Client: A methionine sits among charged side chains on a helical face of my target, an Acinetobacter DUF305 domain-containing protein. What does an antibody Fv need there?

Target: MSEQQSATTSNSNDSSEFYSLSTRAYMELTSRMHADMQINYTGNADIDFMRGMIPHHQVVVDMAKVALKYGYDPEVRMLAKNMILAQDIDIKVINAWLKRHFL

Starting design: VH: EVQLQQSGPELVRPGASMKISCKASGYTFTDQYMNWVKQSHGKNLEWIGLIDPGRGLTSYNQKFKGKATLTVDKSSSTAYMELLSLTSEDSAVYYCARDYFNPKDDLPFAYWGQGTTLTVSS VL: QAVVTQESALTTSPGETVTLTCRSSTGAVGDGKRANWVQEKPDHLFTGLIGGTTKRVPGVPARFSGSLIGDKAALTITGAQTEDEAIYFCALEKEVHVVFGGGTKLTVL

Co-folded model of the target and the binder:
Amino acid sequence: MSEQQSATTSNSNDSSEFYSLSTRAYMELTSRMHADMQINYTGNADIDFMRGMIPHHQVVVDMAKVALKYGYDPEVRMLAKNMILAQDIDIKVINAWLKRHFL
Amino acid sequence: EVQLQQSGPELVRPGASMKISCKASGYTFTDQYMNWVKQSHGKNLEWIGLIDPGRGLTSYNQKFKGKATLTVDKSSSTAYMELLSLTSEDSAVYYCARDYFNPKDDLPFAYWGQGTTLTVSS
Amino acid sequence: QAVVTQESALTTSPGETVTLTCRSSTGAVGDGKRANWVQEKPDHLFTGLIGGTTKRVPGVPARFSGSLIGDKAALTITGAQTEDEAIYFCALEKEVHVVFGGGTKLTVL
């Protein structure tokens, strides 16, 4: 992994041109997570948790994909692969619960 | 040293299910992913999926979701693939194939079983 | 990656250098994919040769090497031997999923 911080203190668009491709990919995912987490809360803690966990799981998978695309370290790659595999189980449980509750 | 011993050839009826075994030896079974591969007539290879034997977590080629189920028995160091609702298109040779992973290397498909021939007769 | 393409057949002679290639229909192999090379000999004898695009599996002879050439992955056999006559498959890994090429039949005459 490589990262280069901008030498100038400027608006966000200018500083982004000095970041590595992987850093820009991680930053884009973080911004998308903030947007995707803005769900309409119902006041029901169970519903709000289950709905909110879908974008959390997607960000975990997407970050793991960035690591597999740009990263080289076998231990980091193995962890990223394990994270992707684990999502299928949790997502199935979440979606089944939401379906049973007509959500 | 590393050995993947697969179960023997099978002749089955359409509509049946069957389970192929892959017994591993010569390494720590739970440390390495196991892949399953189909070789069709005409020598084409298709990746079916993989399993992490330590946690039983799987990933499948979309084409084989609902057709194949991958499991392990950690106590016998054996990986299994179950094929459901067999048709003549499932007639093929099936392989288990182990990754070679350590802190310095991540090398898929390093070691292969001898293959299991499945014939689905009509 | 939808389709992985390899030469269907190549012929070489003992002592010559031959290069097999592997192309993805969905972009450069070096852009987020890893190439893995396996050898098939009679009777269904499969051996892993190269993983992670460039790394030899332990025990594989040094005459086998993996690389990127332009948008393709390549398997090079430097000083081919008669026992290298086989079918060679490329497997392209993207994330956790894998697509095999159609295989290259290498004849060593």

Consultant: All structures and binding outcomes here are computed, not measured. Numbering is sequential along each chain; binder residues carry VH or VL, and the rest are the target's.

Client: What about VH Ser59→Leu and VH Asp105→Leu? The originals graze Leu85 and Pro74, respectively.

Consultant: Predicted affinity decreases. VH Leu59 rests against Leu85 and VH Leu105 stays peripheral, so the contacts don't explain the loss.

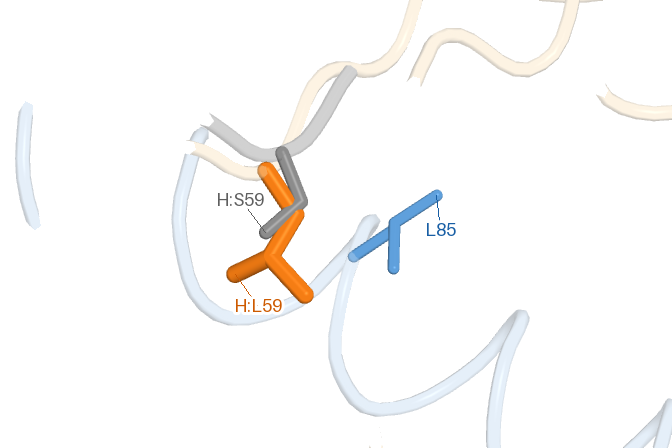
VH Ser59→Leu beside Leu85, with the old side chain gray, the new orange and target residues blue. These views use one predicted model apiece and draw its polar contacts as dashes; some don't hold up in repeat predictions, and the text doesn't count them.

Client: And VH Tyr33→Ile, VH Thr58→Met and VH Phe101→His?

Consultant: VH Tyr33 contacts Met78, Lys81 and Leu85 and hydrogen-bonds to Asn82; VH Thr58 skims Leu85; VH Phe101 covers Pro74, Glu75 and Met78. The calculation strongly disfavors this mutant. Isoleucine retains only Met78 and histidine loses Glu75, suggesting the larger rings supply needed reach.

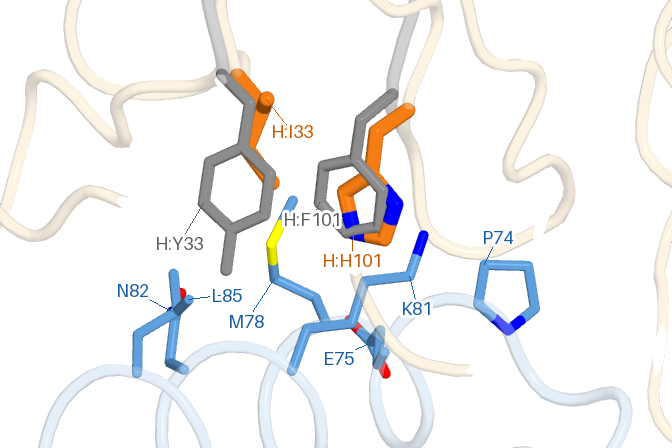
VH Tyr33→Ile and VH Phe101→His around Glu75, Met78 and Asn82.

Client: Suppose VH Phe101→Leu comes with VH Asp105→Pro and VL Gly32→Leu?

Consultant: The phenylalanine lies over Met78, while the others brush Pro74 and Lys69. Predicted affinity decreases sharply. No reliable binding arrangement emerges; ring loss or altered loop shapes could be responsible.

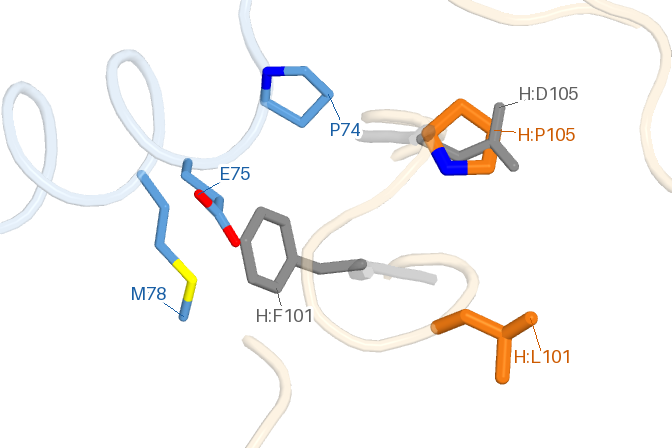
VH Phe101→Leu and VH Asp105→Pro near Pro74, Glu75 and Met78.

Client: VH Asn102 skirts Pro74, and VL Asp31 salt-bridges Lys69. How do VH Asn102→Arg and VL Asp31→Tyr fare?

Consultant: They are heavily disfavored by the calculation. Arginine reaches Met78 and tyrosine meets Lys69 and Tyr70, perhaps poor compensation for losing the salt bridge and VL Val96's contact with Ile84.

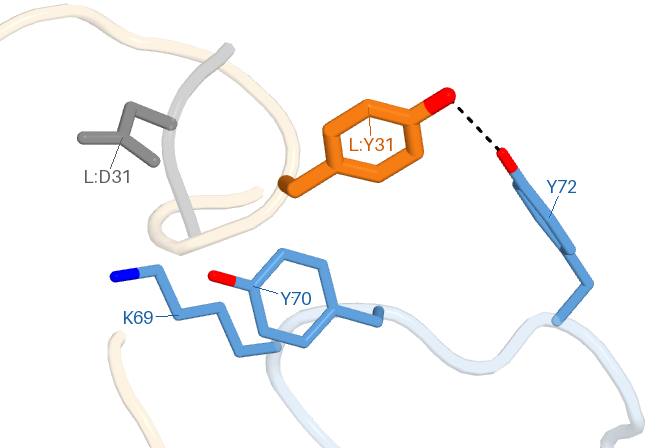
VL Asp31→Tyr beside Lys69, Tyr70 and Tyr72.

Client: What of VH Asp52→Tyr, VH Asp106→Glu and VL Glu95→Val?

Consultant: VH Asp52 hardly reaches Asn82 and Leu85, VH Asp106 touches Pro74 and salt-bridges Arg77 and Lys81, and VL Glu95 pairs with Lys65. Predicted affinity increases, making this the best design so far.

Tyrosine lies against Met78 and Asn82, the longer glutamate keeps both bridges while leaning on Arg77, and valine touches Lys65 without a bridge. The added packing plausibly outweighs the losses, which include some Leu85 contact, though no single mutation can be credited.

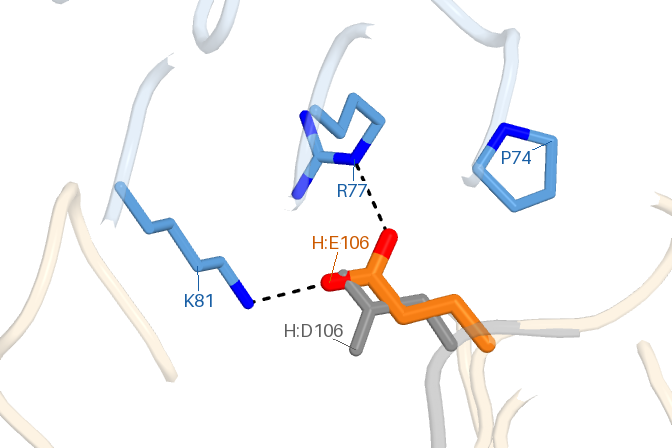
VH Asp106→Glu with Pro74, Arg77 and Lys81.

Client: From that design, what about VH Tyr52→Asp, on Met78 and Asn82, with VL Gly32→Ala, near Lys69?

Consultant: The calculation disfavors the pair. Aspartate loses Met78, and although alanine touches Lys69, VL Asp31's salt bridge disappears. Either loss could matter.

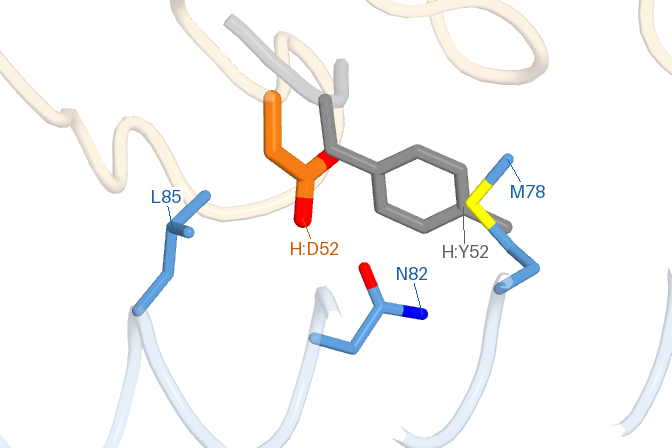
VH Tyr52→Asp near Met78, Asn82 and Leu85.

Client: And VH Arg55→Asn with VL Gly32→Ile? The arginine grazes Asn82 and Ala86, the glycine Lys69.

Consultant: There is a large decrease in predicted affinity. Asparagine hydrogen-bonds to Asn82, but VH Leu57 leaves that residue and the Lys69 bridge breaks again. Isoleucine finds no lasting contact and may distort its loop.

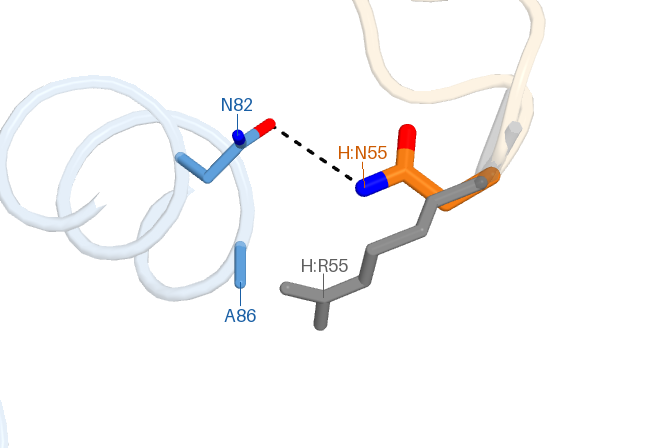
VH Arg55→Asn beside Asn82 and Ala86.

Client: Take VH Tyr33→Glu, at Met78, Lys81 and Asn82, with VH Ser59→Phe, bordering Leu85.

Consultant: This mutant is strongly disfavored by the calculation and has no dependable placement. A charged side chain probably substitutes poorly for a ring against methionine, and the added phenylalanine may crowd the interface.

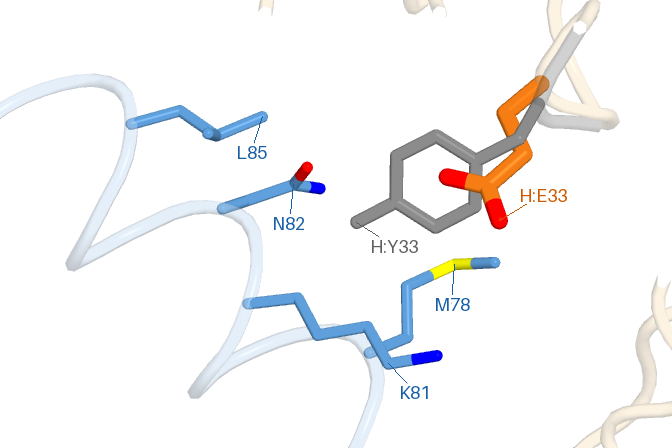
VH Tyr33→Glu overlaid on the earlier design's pose, near Met78, Lys81 and Asn82.

Client: VH Leu57 contacts Asn82, Leu85 and Ala86. What if VH Leu57→Val accompanies VH Ser59→Asp, beside Leu85?

Consultant: Predicted affinity decreases greatly. The shorter valine loses Asn82, and VL Val96 loses Ile84. Aspartate meets nonpolar Leu85, where shielding its charge from water is probably costly.

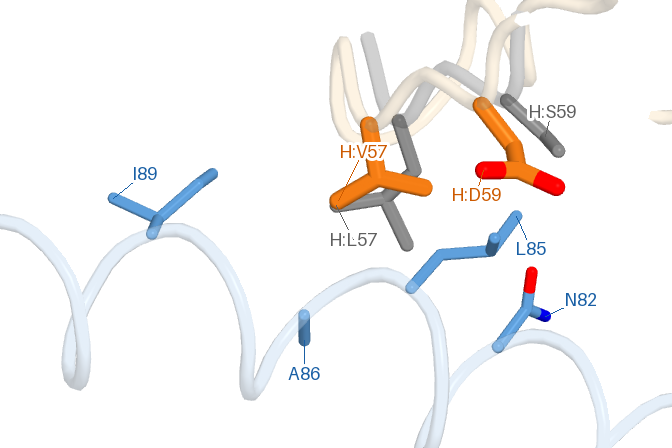
VH Leu57→Val and VH Ser59→Asp near Asn82, Leu85 and Ala86.

Client: How about VH Phe101→Asp, over Pro74, Glu75 and Met78, plus VH Glu106→Tyr, at the Arg77 and Lys81 bridges?

Consultant: The calculation heavily disfavors them and yields no convincing complex. The likely trouble is adding an acid near Glu75 while removing one from a positive patch.

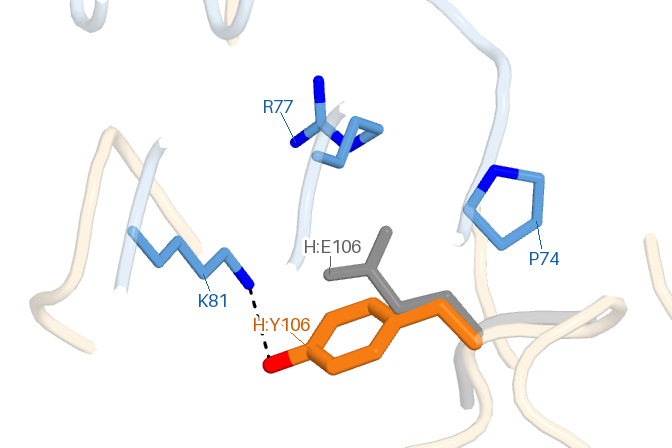
VH Glu106→Tyr with Pro74, Arg77 and Lys81.

Client: What if VH Leu57→Val, at Asn82, Leu85 and Ala86, is paired with VH Asp105→Gly, bordering Pro74?

Consultant: Predicted affinity decreases steeply. Valine again misses Asn82, and VL Val96 loses Ile84. Glycine adds no contact and may loosen its loop.

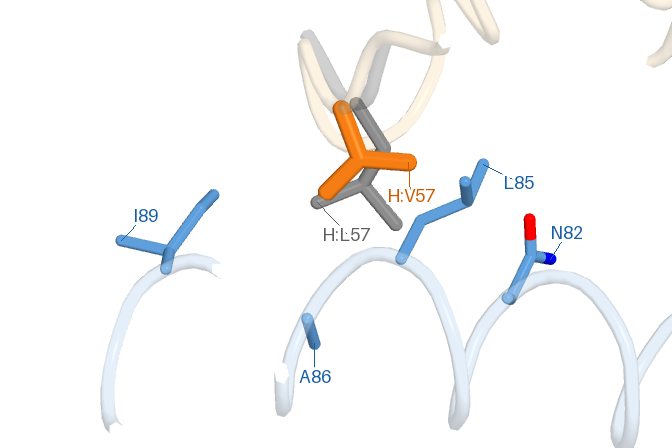
VH Leu57→Val near Asn82, Leu85, Ala86 and Ile89.

Client: And VH Leu50→Phe with VL Val95→Asp? The leucine scarcely reaches Leu85; the valine touches Lys65.

Consultant: The calculation favors this mutant, which becomes the best design so far. Phenylalanine settles against Leu85, and VH Tyr33 gains a hydrogen bond to Met78's backbone. Aspartate contacts Lys65 without a salt bridge. Fuller hydrophobic packing, complementary charge or both may help.

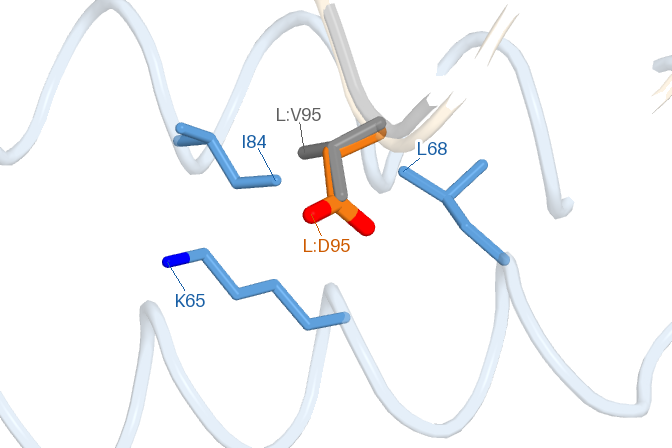
VL Val95→Asp with Lys65, Leu68 and Ile84.

Client: Building on that, what about VH Leu57→Ile, VH Lys104→Tyr and VL Arg34→Leu?

Consultant: VH Leu57 still spans Asn82, Leu85 and Ala86, VH Lys104 skims Pro74, and VL Arg34 lies against the like-charged Arg77. Predicted affinity decreases markedly. Isoleucine loses Ala86, tyrosine stays peripheral and VL Leu34 hardly reaches Arg77. Lost packing may outweigh any relief from repulsion.

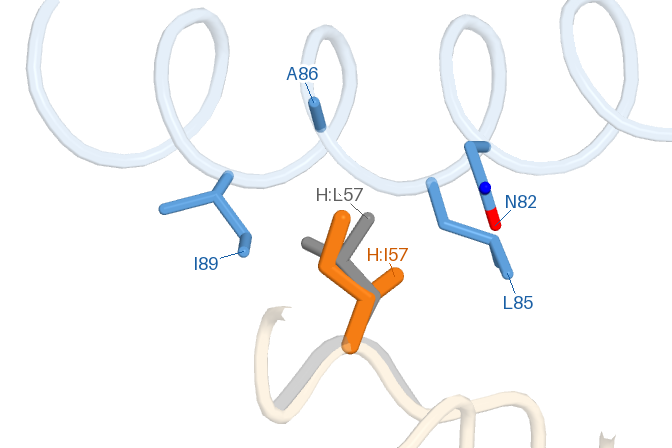
VH Leu57→Ile beside Asn82, Leu85 and Ala86.

Client: Consider VH Leu57→Asp and VH Lys104→Arg at those same contacts, with VH Glu106→Asp at Pro74, Arg77 and Lys81.

Consultant: They are strongly disfavored by the calculation. VH Asp57 retains only Leu85, VH Arg104 adds nothing, and VH Asp106 keeps its bridges but fits less closely against Arg77. Charge beside Leu85 is a plausible culprit.

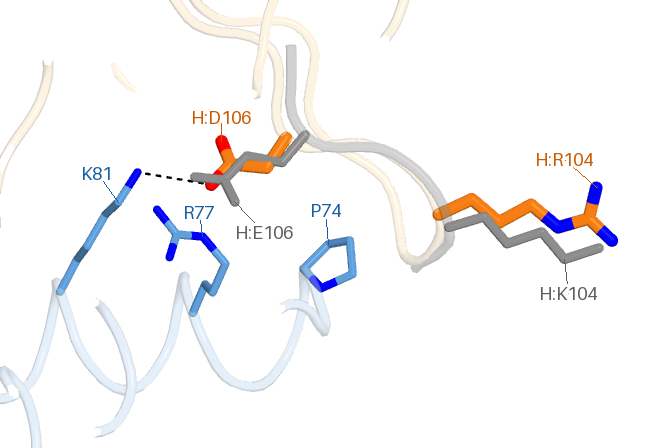
VH Glu106→Asp and VH Lys104→Arg near Pro74, Arg77 and Lys81.

Client: And just VH Leu57→Val, at Asn82, Leu85 and Ala86, with VH Lys104→Arg, near Pro74?

Consultant: Here predicted affinity decreases. Arginine remains marginal and valine again gives up Asn82, suggesting that leucine's length matters.

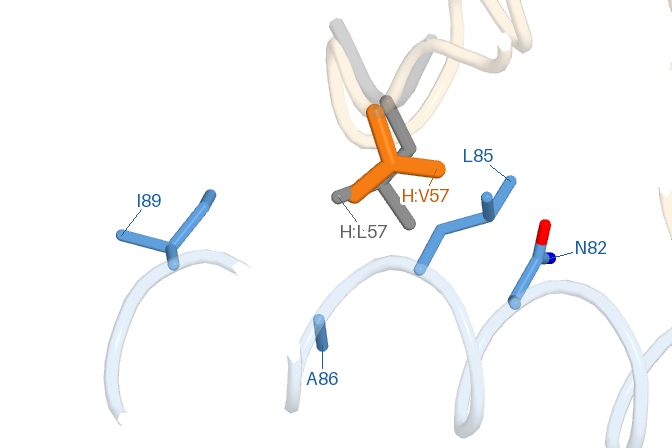
VH Leu57→Val facing Asn82, Leu85 and Ala86.

Client: VH Ser59 now rests on Leu85, and VL Glu93 salt-bridges Lys81. What do VH Ser59→Asp and VL Glu93→Gly do?

Consultant: They greatly decrease predicted affinity. Glycine forfeits the bridge, while aspartate puts charge against Leu85. Both changes probably hurt.

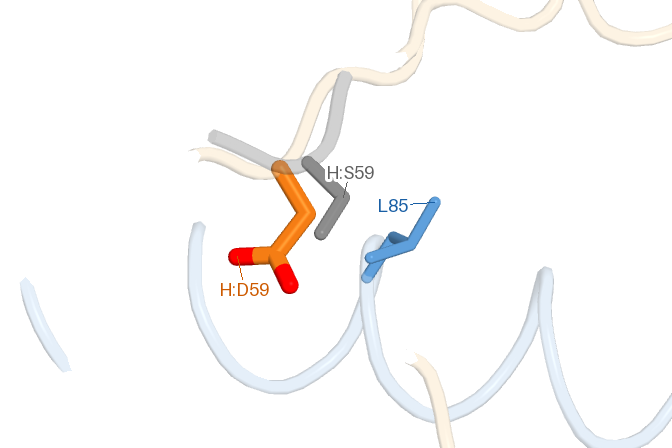
VH Ser59→Asp beside Leu85.

Client: What about VH Tyr33→Ser, at Met78, Lys81 and Asn82, with VL Gly32→Phe, near Lys69?

Consultant: The calculation disfavors them. Serine only brushes Met78, apparently too short for tyrosine's hydrogen bonds, and phenylalanine finds no stable partner.

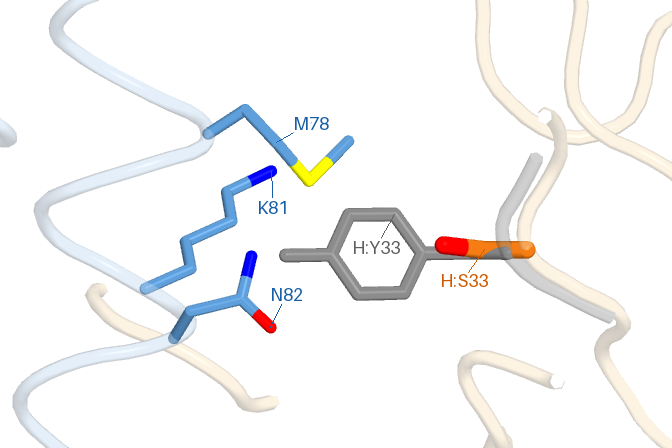
VH Tyr33→Ser with Met78, Lys81 and Asn82.

Client: And VH Tyr33→Ser, VH Tyr52→Arg and VH Phe101→Leu, whose original rings all touch Met78?

Consultant: Predicted affinity decreases sharply. Arginine keeps Met78 and hydrogen-bonds to Asn82, but serine loses nearly everything and leucine retains only Met78. The aromatic enclosure seems hard to replace.

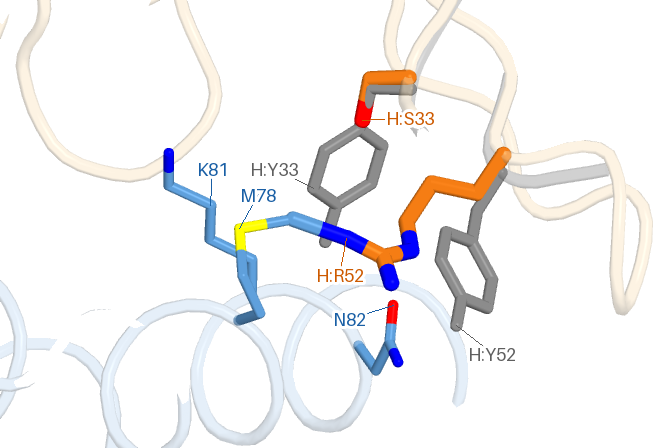
VH Tyr52→Arg and VH Tyr33→Ser around Met78, Lys81 and Asn82.

Client: Which design comes out best overall?

Consultant: Predicted affinity is highest with VH Leu50→Phe, VH Asp52→Tyr, VH Asp106→Glu and VL Glu95→Asp relative to the start, and that interface is modelled with confidence.

Final design: VH: EVQLQQSGPELVRPGASMKISCKASGYTFTDQYMNWVKQSHGKNLEWIGFIYPGRGLTSYNQKFKGKATLTVDKSSSTAYMELLSLTSEDSAVYYCARDYFNPKDELPFAYWGQGTTLTVSS VL: QAVVTQESALTTSPGETVTLTCRSSTGAVGDGKRANWVQEKPDHLFTGLIGGTTKRVPGVPARFSGSLIGDKAALTITGAQTEDEAIYFCALEKDVHVVFGGGTKLTVL

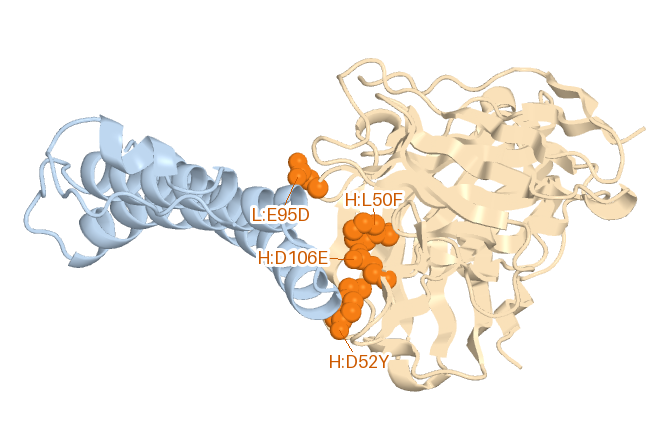
The final complex, with the target pale blue, the binder pale orange and side chains that differ from the start as orange spheres.

Client: So what does this target want?

Consultant: The predictions favor aromatic rings around Met78: VH Phe101, VH Tyr52 and VH Tyr33, the last also hydrogen-bonding to Asn82. They favor hydrophobic cover for Leu85 from VH Phe50, VH Leu57 and VL Val96, and acids facing the basic residues: VH Glu106 at Arg77 and Lys81, VL Glu93 at Lys81, and VL Asp31 at Lys69.

Because mutations came in groups, individual roles remain inferences. Still, the calculation disfavors designs that remove those rings, strip those acids, replace VH Leu57 or VL Gly32, or press a negative charge against Leu85.